# Recognizing an Acidic Helical Surface with an Antibody Fv

Carboxylates and backbone carbonyls are well solvated, and a binder that covers them must replace the water it removes. That was the problem posed by the N-terminal region of a 4Fe-4S Wbl-type domain-containing protein from Sphingomonadaceae, a largely helical surface mixing acidic side chains, glycines and scattered nonpolar groups. All structures and binding effects described here were computed, and none was measured.

Target sequence: MNENDRRFLQGWGDELSPTLDENYELVTGMARVPVCVACPMAQWYKLEHPPSKPSEEPRQATLECFCTAYRGVMYDGRRVVTACDARLDALKSESGDLE

Starting Fv: VH: DVQLQESGPSLVKPSQTLSLTCSVTGDSLSSGLLSWIRKFPGNRLEYMGYVRSSRRTRYNPSLKSRISITRDTSKNQYYLDLNSVTTEDTATYYCANRDLDYWGQGTLVTVSA VL: DIVLTQSPATLSVTPGNSVSLSCRASQSINDYLHWYQQKSHESPRLLIKYASTLESGIPSRFSGSGSGTDFTLSINSVETEDFGMYFCQQGFTRLATFGGGTKLEIK

The predicted pose of the binder on its target:
């Protein structure tokens, strides 16, 4: 993870959604951090992956993000949104509520 | 600059509940996560758990059934309750911020009959 | 859980010499490894964050390196004020874990 992604995540860490906070190791394990981790339009959810055989270790859970602005999945562990006009607009609509 | 201060009893009898307060002054942690950490005799550090501004908590599994961390936003205070203590809970208890770069001075709690 | 193993447990050094302290994680923690100093009767003091970033106000003789599972804290030309305990801590998970510590003492 590059230093800019770490600084971004650190600046927003206390306001992460409940799903991201509860599964923080899945965020810190990302190669790149999408700006969607700190976006009012983001809906984060966790996917569990049951083992193929009962005796096998469970596969690591994954995170996905649905964006209500673009009405689609904008993060599924592959592509990473690093700049987003919809996020900036949503944050401006909430300006002055930094409490 | 944020300042953290632990307070509470220094001596607790076995089977009782250890109750500590962390008071936050100066610049604010009010939107942040507050952690409790303890250091045992012999210099072993253990992260106990946290409470967020939303009051959501997460606890070290080793303490799960015995620990409660709460907050009072109006007093800017945070509380640690550890139930059913034994002599193995003798330690110096610290509160700290999210990034663990601001720590209280610590308070030694001895559990003894 | 993520276990951090520090070595050596004790390190004796003559002031002016340089030392390296090791911290090994039981699984990859990327660069989410932080180093603390704790002197007697004091609270832990953050020295290095994210494996290699020196905290503001910490002398430049301290440096950190590593990523993944193997991390090193180096002190170039140890001074008498540097003696004490050193801990590593992982910030990869919300429930942090600490290494067992290395005691740096005068030889």
């Amino acid at each position: 993870m590059n230093e800019n992604d770490r600084r971004f995540l650190q600046g927003w860490g206390d306001e992460l959604s409940p799903t991201l906070d509860e599964n923080y190791e899945l965020v810190t394990g990302m190669a790149r951090v999408p700006v969607c981790v700190a976006c009012p339009m983001a809906q984060w959810y966790k996917l569990e992956h049951p083992p193929s055989k009962p005796s096998e270790e469970p596969r690591q859970a994954t995170l996905e993000c649905f964006c209500t602005a673009y009405r689609g999945v904008m993060y599924d562990g592959r592509r990473v949104v690093t700049a987003c006009d919809a996020r900036l607009d949503a944050l401006k609509s909430e300006s002055g509520d930094l409490e | 600059d944020v300042q953290l201060q632990e307070s509470g009893p220094s001596l607790v009898k076995p089977s009782q509940t250890l109750s500590l307060t962390c008071s936050v002054t100066g610049d604010s942690l009010s939107s942040g996560l507050l952690s409790w950490i303890r250091k045992f005799p012999g210099n072993r550090l253990e992260y106990m758990g946290y409470v967020r501004s939303s009051r959501r908590t997460r606890y070290n599994p080793s303490l799960k059934s015995r620990i409660s961390i709460t907050r009072d936003t109006s007093k800017n205070q945070y509380y640690l309750d550890l139930n059913s203590v034994t002599t193995e809970d003798t330690a110096t208890y610290y509160c700290a911020n999210r990034d663990l770069d601001y720590w209280g001075q610590g308070t030694l709690v001895t559990v003894s009959a | 859980d993520i276990v951090l193993t520090q070595s050596p447990a004790t390190l004796s050094v003559t002031p002016g010499n340089s030392v390296s302290l090791s911290c090994r994680a039981s699984q990859s923690i990327n660069d989410y490894l932080h180093w603390y100093q704790q002197k007697s009767h004091e609270s832990p003091r953050l020295l290095i964050k994210y494996a290699s970033t020196l905290e503001s106000g910490i002398p430049s003789r301290f440096s950190g390196s590593g990523s993944g599972t193997d991390f090193t804290l180096s002190i170039n030309s140890v001074e008498t004020e540097d003696f004490g305990m050193y801990f590593c801590q992982q910030g990869f998970t919300r429930l942090a874990t600490f290494g067992g510590g290395t005691k740096l003492e005068i030889k």

Binder residues carry a VH or VL label and are numbered sequentially along each chain; unlabelled residues belong to the target. Each round was built on, and compared with, the best design so far, called the template.

## CDR-H2 and the aromatic contacts of VL

Under VH Arg52→Lys, in the first round, predicted affinity went up. In CDR-H2, the arginine had packed against Asp14 and Asp21, hydrogen-bonded to the Asp14 backbone and formed a salt bridge with Asp21. Lysine kept only the Asp14 packing and the salt bridge, while VL Asp31 stopped packing against Arg6. A compact ammonium group may have fitted this acidic niche better, although the contacts did not explain the gain. The lysine was carried forward.

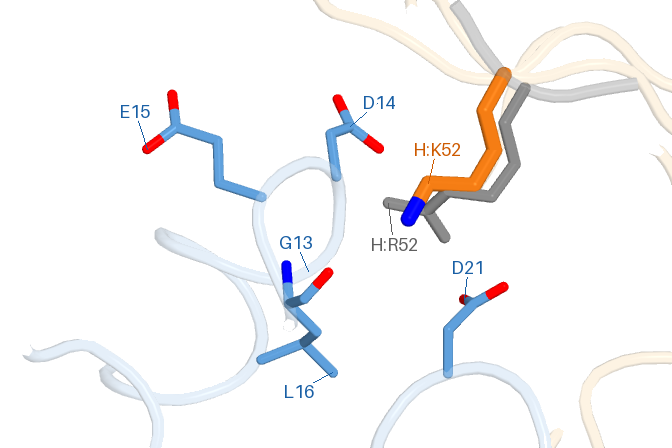
VH Arg52→Lys near Asp14 and Asp21, with the old side chain gray, the new one orange and target residues blue. In every panel, a dashed line is a polar contact in that particular model; the discussion ignores those that don't recur across predictions.

VL Tyr32→Phe improved predicted binding and joined the template. The CDR-L1 tyrosine had rested against Thr28, whereas phenylalanine also reached Met1 and Arg6. Removing the hydroxyl presumably let the ring settle against the nonpolar parts of these side chains.

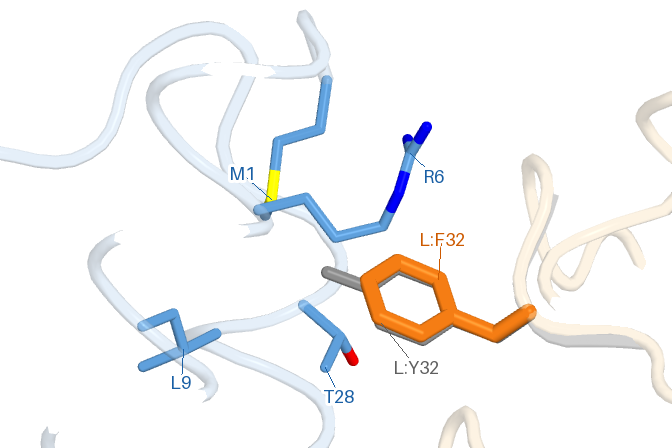
VL Tyr32→Phe among Met1, Arg6, Leu9 and Thr28.

VH Arg58→Gln + VH Arg98→Ser + VL Phe32→Trp was a predicted winner, and all three mutations were retained. The larger indole added packing against Leu9 and a hydrogen bond to the Thr28 backbone. VH Gln58, in CDR-H2, preserved the arginine's bond to the Asp21 backbone, but VH Ser98, in CDR-H3, gave up a bond to the Gln10 backbone and a salt bridge with Asp14.

Nearby, VH Lys52 gained bonds to the Gly13 and Leu16 backbones and the VH Ser53 backbone engaged Asp14, while bonds from VH Ser31 and VL Asn30 disappeared. No single mutation could be credited.

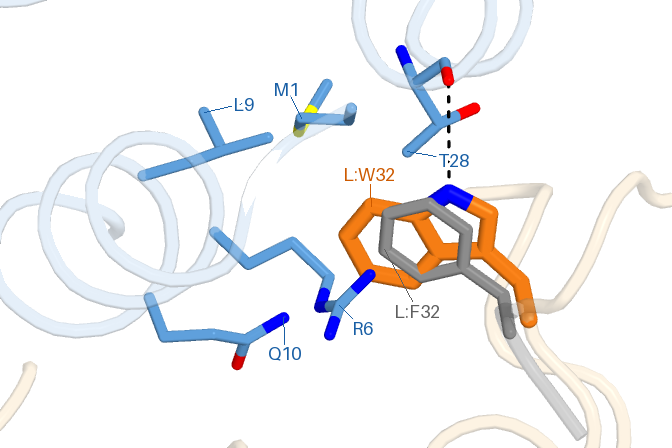
VL Phe32→Trp among Met1, Arg6, Leu9, Gln10 and Thr28.

With VH Ser31→Gly + VL Tyr50→Ala, modelled binding improved again, and the pair entered the template. The CDR-H1 serine had only grazed the stretch from Gln10 to Asp14; glycine made a backbone-to-backbone hydrogen bond with Asp14. In CDR-L2, alanine still packed against Arg6 as tyrosine had, and VL Trp32 now reached Gln10. Smaller side chains may have allowed a closer approach, but their contributions were not separated.

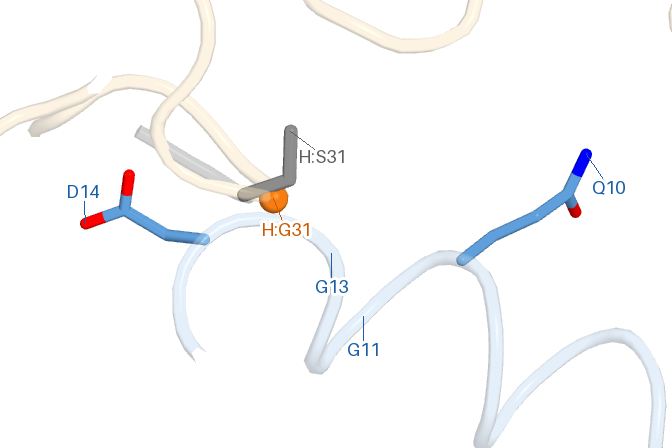
VH Ser31→Gly beside Gln10, Gly11, Gly13 and Asp14.

## The surface from Arg6 to Asp14

Once VH Tyr50→Ala + VH Asp99→Leu + VL Asp31→Gly was introduced, the predicted interaction weakened sharply. VH Leu99, in CDR-H3, packed against Gln10 as aspartate had. However, VL Gly31 forfeited the salt bridge with Arg6, and VH Ala50 lost the tyrosine's light touch on Asp21. VH Gly31 and VH Lys52 lost backbone bonds to Asp14 and Gly13, respectively, and VL Lys49 came near the like-charged Arg7. New contacts from VL Asn30 apparently could not compensate.

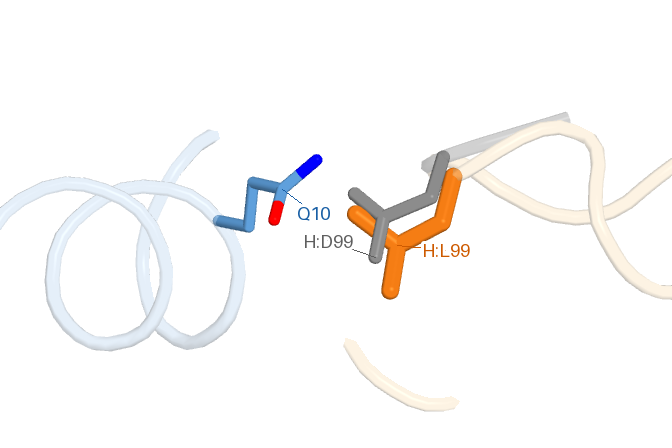
VH Asp99→Leu beside Gln10.

Under VH Gly31→Asn, predicted affinity held about steady, and the template kept glycine. Asparagine exchanged the backbone bond with Asp14 for packing against that residue and a bond to the Gln10 backbone. Neighbouring VH Leu33 lost its packing against Gly13 and Asp14, so gains and losses may have cancelled.

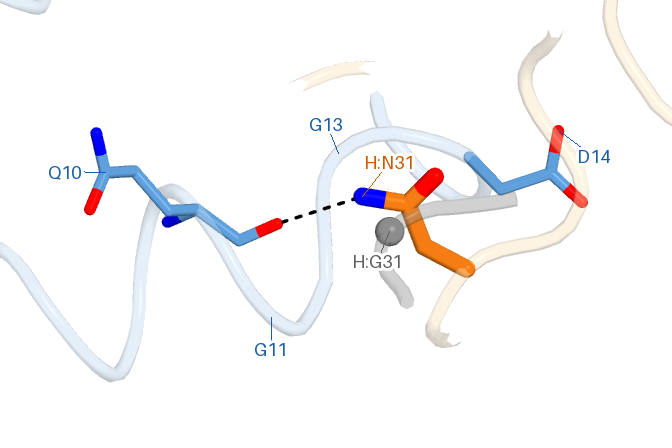
VH Gly31→Asn beside Gln10, Gly11, Gly13 and Asp14.

## CDR-L3 between Gly13 and Tyr24

VL Arg94→Met greatly weakened predicted binding. The arginine had hydrogen-bonded to the Gly13 backbone, paired with Asp21 and packed against Tyr24. Methionine, similarly flexible but uncharged, retained only the packing, and VH Leu33 and VH Lys52 each loosened their hold on Asp14. The polar tip therefore seemed to be essential to the arginine's contribution.

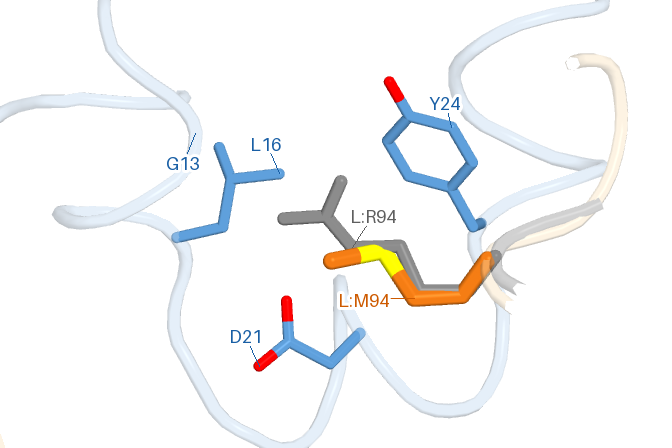
VL Arg94→Met among Gly13, Leu16, Asp21 and Tyr24.

VL Arg94→Phe was a heavy loser in the predictions. The ring merely brushed Asp21 and Tyr24, replacing neither the salt bridge nor the hydrogen bond. VH Gln58 gained packing against Asp21, but VH Lys52 lost its bond to the Asp14 backbone and VL Trp32 left Gln10. Both substitutions suggested that nonpolar bulk could not stand in for a cationic donor here.

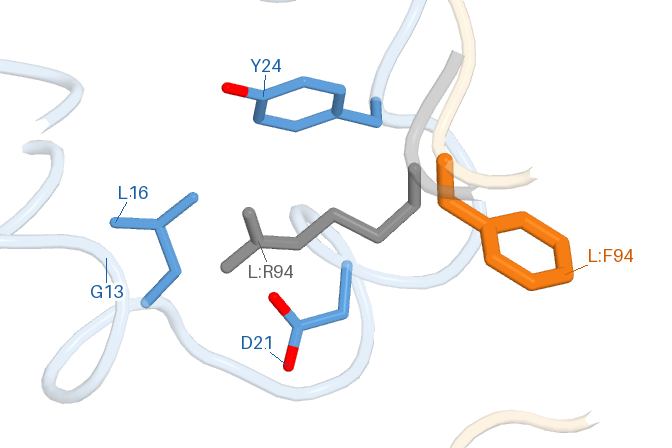
VL Arg94→Phe among Gly13, Leu16, Asp21 and Tyr24.

## The VH face and VL position 32

With VH Lys52→Arg + VL Trp32→Tyr + VL Ala50→Tyr, which restored three starting residues, computed binding suffered badly. Arginine formed salt bridges with both Asp14 and Asp21 but lacked lysine's bonds to the Asp14 and Leu16 backbones. VL Tyr32 touched only Met1 and Thr28, and VL Tyr50 packed against Arg6 just as alanine had. VH Leu33 also lost its packing, although VH Asp99 and VL Asn30 gained hydrogen bonds. The result agreed with the earlier rounds, and extra ion pairing did not rescue the combination.

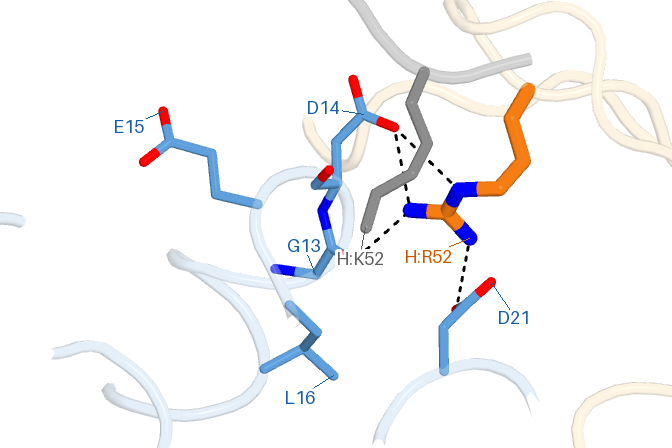
VH Lys52→Arg near Gly13, Asp14, Leu16 and Asp21.

Once VH Leu33→Tyr + VH Tyr50→Phe + VL Trp32→Phe was introduced, the modelled interaction became far weaker. VL Phe32 kept Met1 and Thr28 but surrendered Arg6, Leu9, Gln10 and the indole's hydrogen bond. VH Tyr33 packed against Gly13 without Asp14, VH Phe50 made no lasting contact, and VH Lys52 lost its bond to Gly13. Any of the three mutations could have contributed.

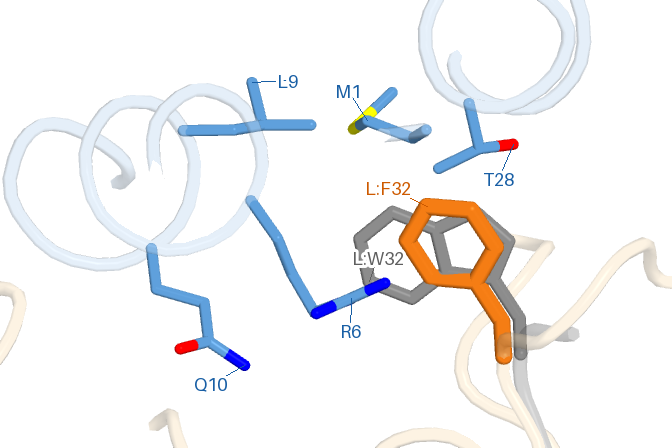
VL Trp32→Phe among Met1, Arg6, Leu9, Gln10 and Thr28.

Under VH Tyr50→Gln alone, predicted affinity fell steeply. This CDR-H2 tyrosine had only skimmed Asp21, and glutamine found no stable partner. The wider changes were more informative: VH Leu33 came off Gly13 and Asp14, and VH Lys52 lost its bond to Gly13. The tyrosine probably supported the neighbouring side chains, a role that its own target contact understated.

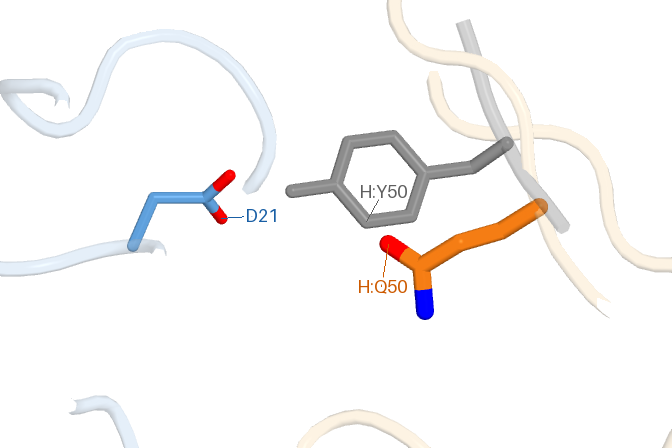
VH Tyr50→Gln near Asp21.

## CDR-L3 along Tyr24 to Gly29, and the Gln10 contact

VL Thr93→Trp severely weakened predicted binding. Threonine had lain at the fringe of Tyr24 and Glu25, and the variant could not be placed on the target with confidence. The indole may have crowded the interface or distorted CDR-L3, but no reliable contacts were available to decide.

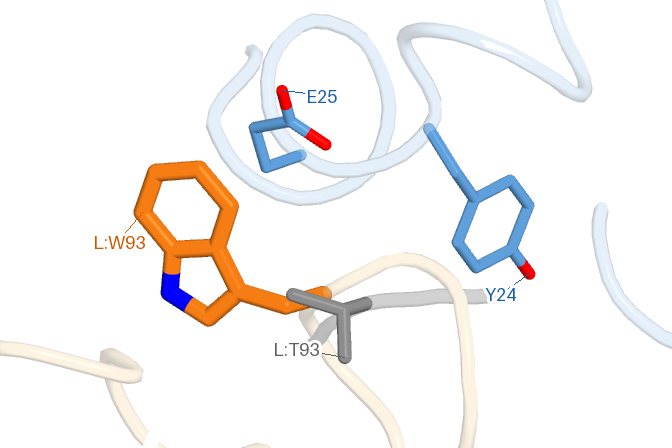
VL Thr93→Trp near Tyr24 and Glu25, with the variant laid onto the earlier design's pose.

VL Phe92→Leu was a predicted loser, by a plain but smaller margin. Leucine preserved packing against Glu25 and Thr28, along with the bond from its own backbone to Thr28. It no longer covered Gly29, and VL Trp32 lost Gln10. A broad, flat ring seemed better suited to the helix surface exposed at a glycine.

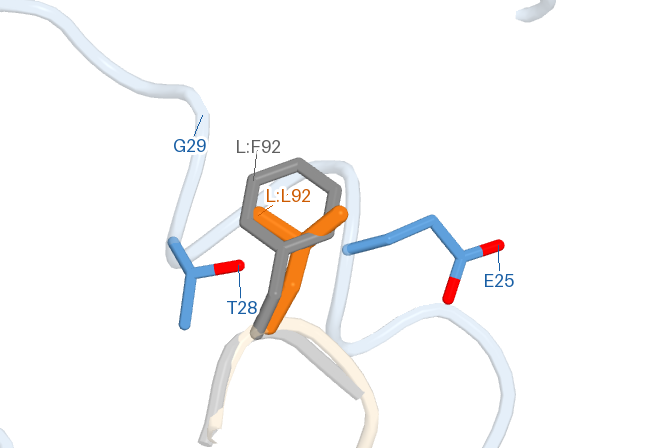
VL Phe92→Leu against Glu25, Thr28 and Gly29.

With VH Asp99→Thr, computed binding was essentially unaffected, and aspartate stayed in the template. Both side chains packed against Gln10, suggesting that this contact did not require a negative charge.

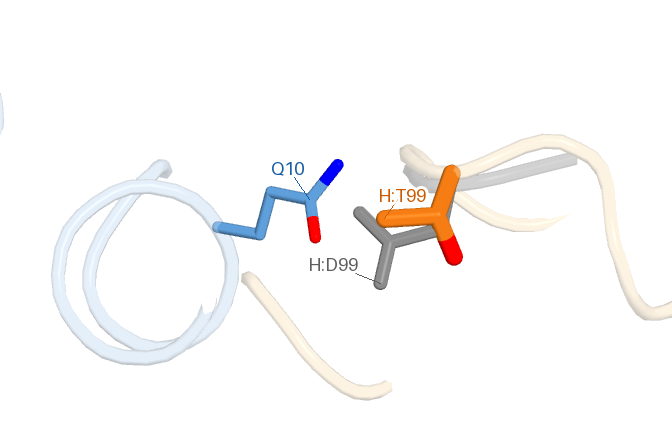
VH Asp99→Thr beside Gln10.

Once VH Tyr50→Ile + VL Phe92→Asn + VL Arg94→Ala was introduced, the predicted interaction weakened drastically. No dependable binding arrangement emerged, so new contacts could not be assessed. The combination had removed the tyrosine beside Asp21, the ring over Gly29 and the cation paired with Asp21, all at positions already sensitive to single mutations.

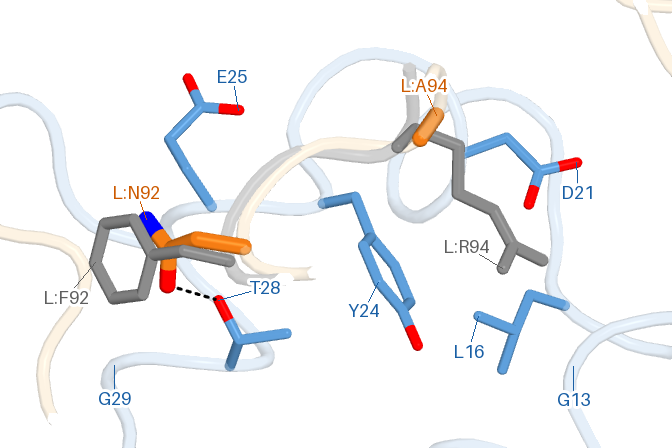
VL Phe92→Asn + VL Arg94→Ala with Gly13, Asp21, Tyr24, Glu25, Thr28 and Gly29.

Under VH Gln58→Lys + VL Trp32→Gly + VL Phe92→Tyr, expected affinity dropped far below the template's. VH Lys58 replaced hydrogen bonds to Glu22 and the Asp21 backbone with a salt bridge to Glu22. VL Tyr92 retained Glu25 and Thr28 but missed Gly29, and VL Gly32 abandoned every tryptophan contact. The vacated indole site was the likeliest cause, though it was not isolated.

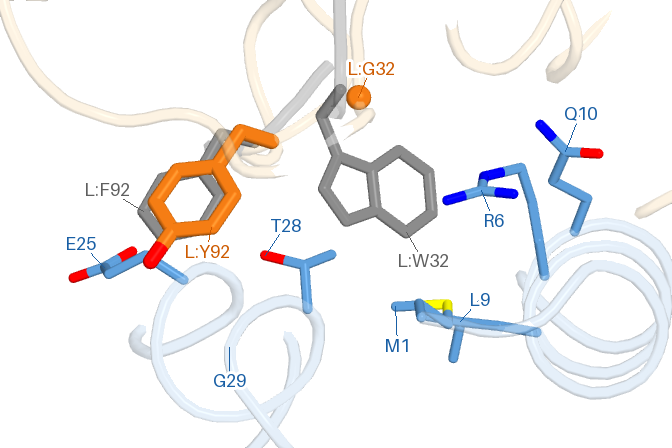
VL Phe92→Tyr + VL Trp32→Gly with Met1, Arg6, Leu9, Gln10, Glu25, Thr28 and Gly29.

VH Asp99→Tyr + VL Asp31→Phe + VL Phe92→Asn greatly weakened modelled binding. VH Tyr99 added bonds to the Gln10 and Gly11 backbones, and VL Asn92 bonded to Glu25 and Thr28 but left Gly29 uncovered. VL Phe31 traded the Arg6 salt bridge for packing against Met1 and Arg6. VH Leu33 lost its packing and VH Gln58 its bond to Asp21. The new hydrogen bonds apparently did not repay these losses.

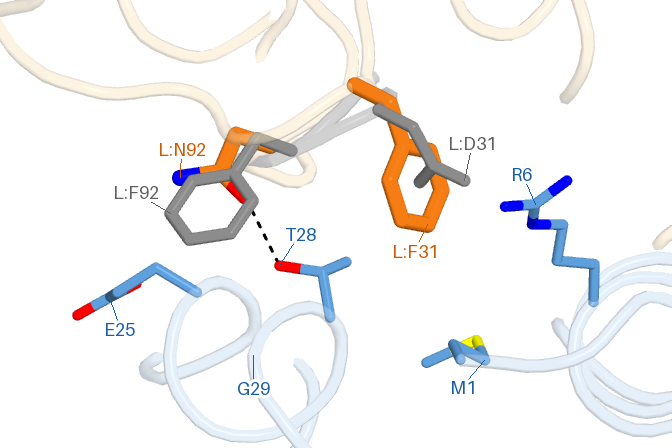
VL Phe92→Asn + VL Asp31→Phe with Met1, Arg6, Glu25, Thr28 and Gly29.

## The interface as a whole

The best design was the template from the fourth round, carrying VH Ser31→Gly + VH Arg52→Lys + VH Arg58→Gln + VH Arg98→Ser + VL Tyr32→Trp + VL Tyr50→Ala. It was predicted to bind far better than the starting Fv, with a confidently modelled interface.

Final Fv: VH: DVQLQESGPSLVKPSQTLSLTCSVTGDSLSGGLLSWIRKFPGNRLEYMGYVKSSRRTQYNPSLKSRISITRDTSKNQYYLDLNSVTTEDTATYYCANSDLDYWGQGTLVTVSA VL: DIVLTQSPATLSVTPGNSVSLSCRASQSINDWLHWYQQKSHESPRLLIKAASTLESGIPSRFSGSGSGTDFTLSINSVETEDFGMYFCQQGFTRLATFGGGTKLEIK

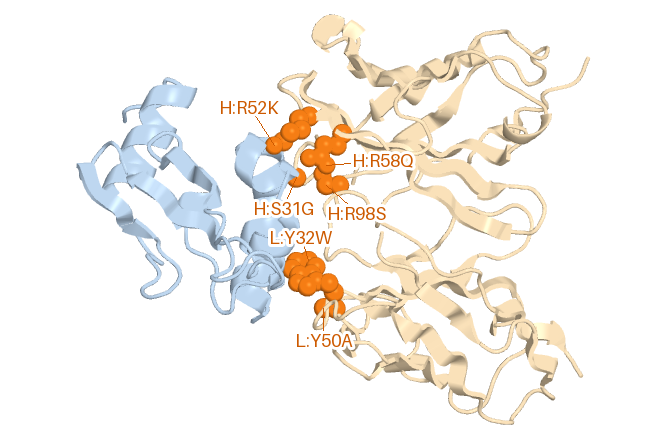
The final complex, with the target pale blue, the binder pale orange and side chains that differ from the start as orange spheres.

The predictions favored cationic donors that engaged both Asp21 and nearby backbone carbonyls: lysine at VH 52 and arginine at VL 94. Beside them, they favored tyrosine at VH 50, probably as structural support. Broad aromatic faces carried much of the packing, with tryptophan at VL 32 spanning Met1, Arg6, Leu9, Gln10 and Thr28, and phenylalanine at VL 92 covering Glu25, Thr28 and Gly29.

Evidence from combined mutations, and so less certain, supported aspartate at VL 31 opposite Arg6, leucine at VH 33, glutamine at VH 58 and small residues at VH 98 and VL 50. VH 31 accepted glycine or asparagine, and VH 99 aspartate or threonine. The predictions disfavored nonpolar replacements at VL 94, a bulky indole at VL 93, loss of the VH 50 tyrosine, and smaller side chains at VL 32 or VL 92.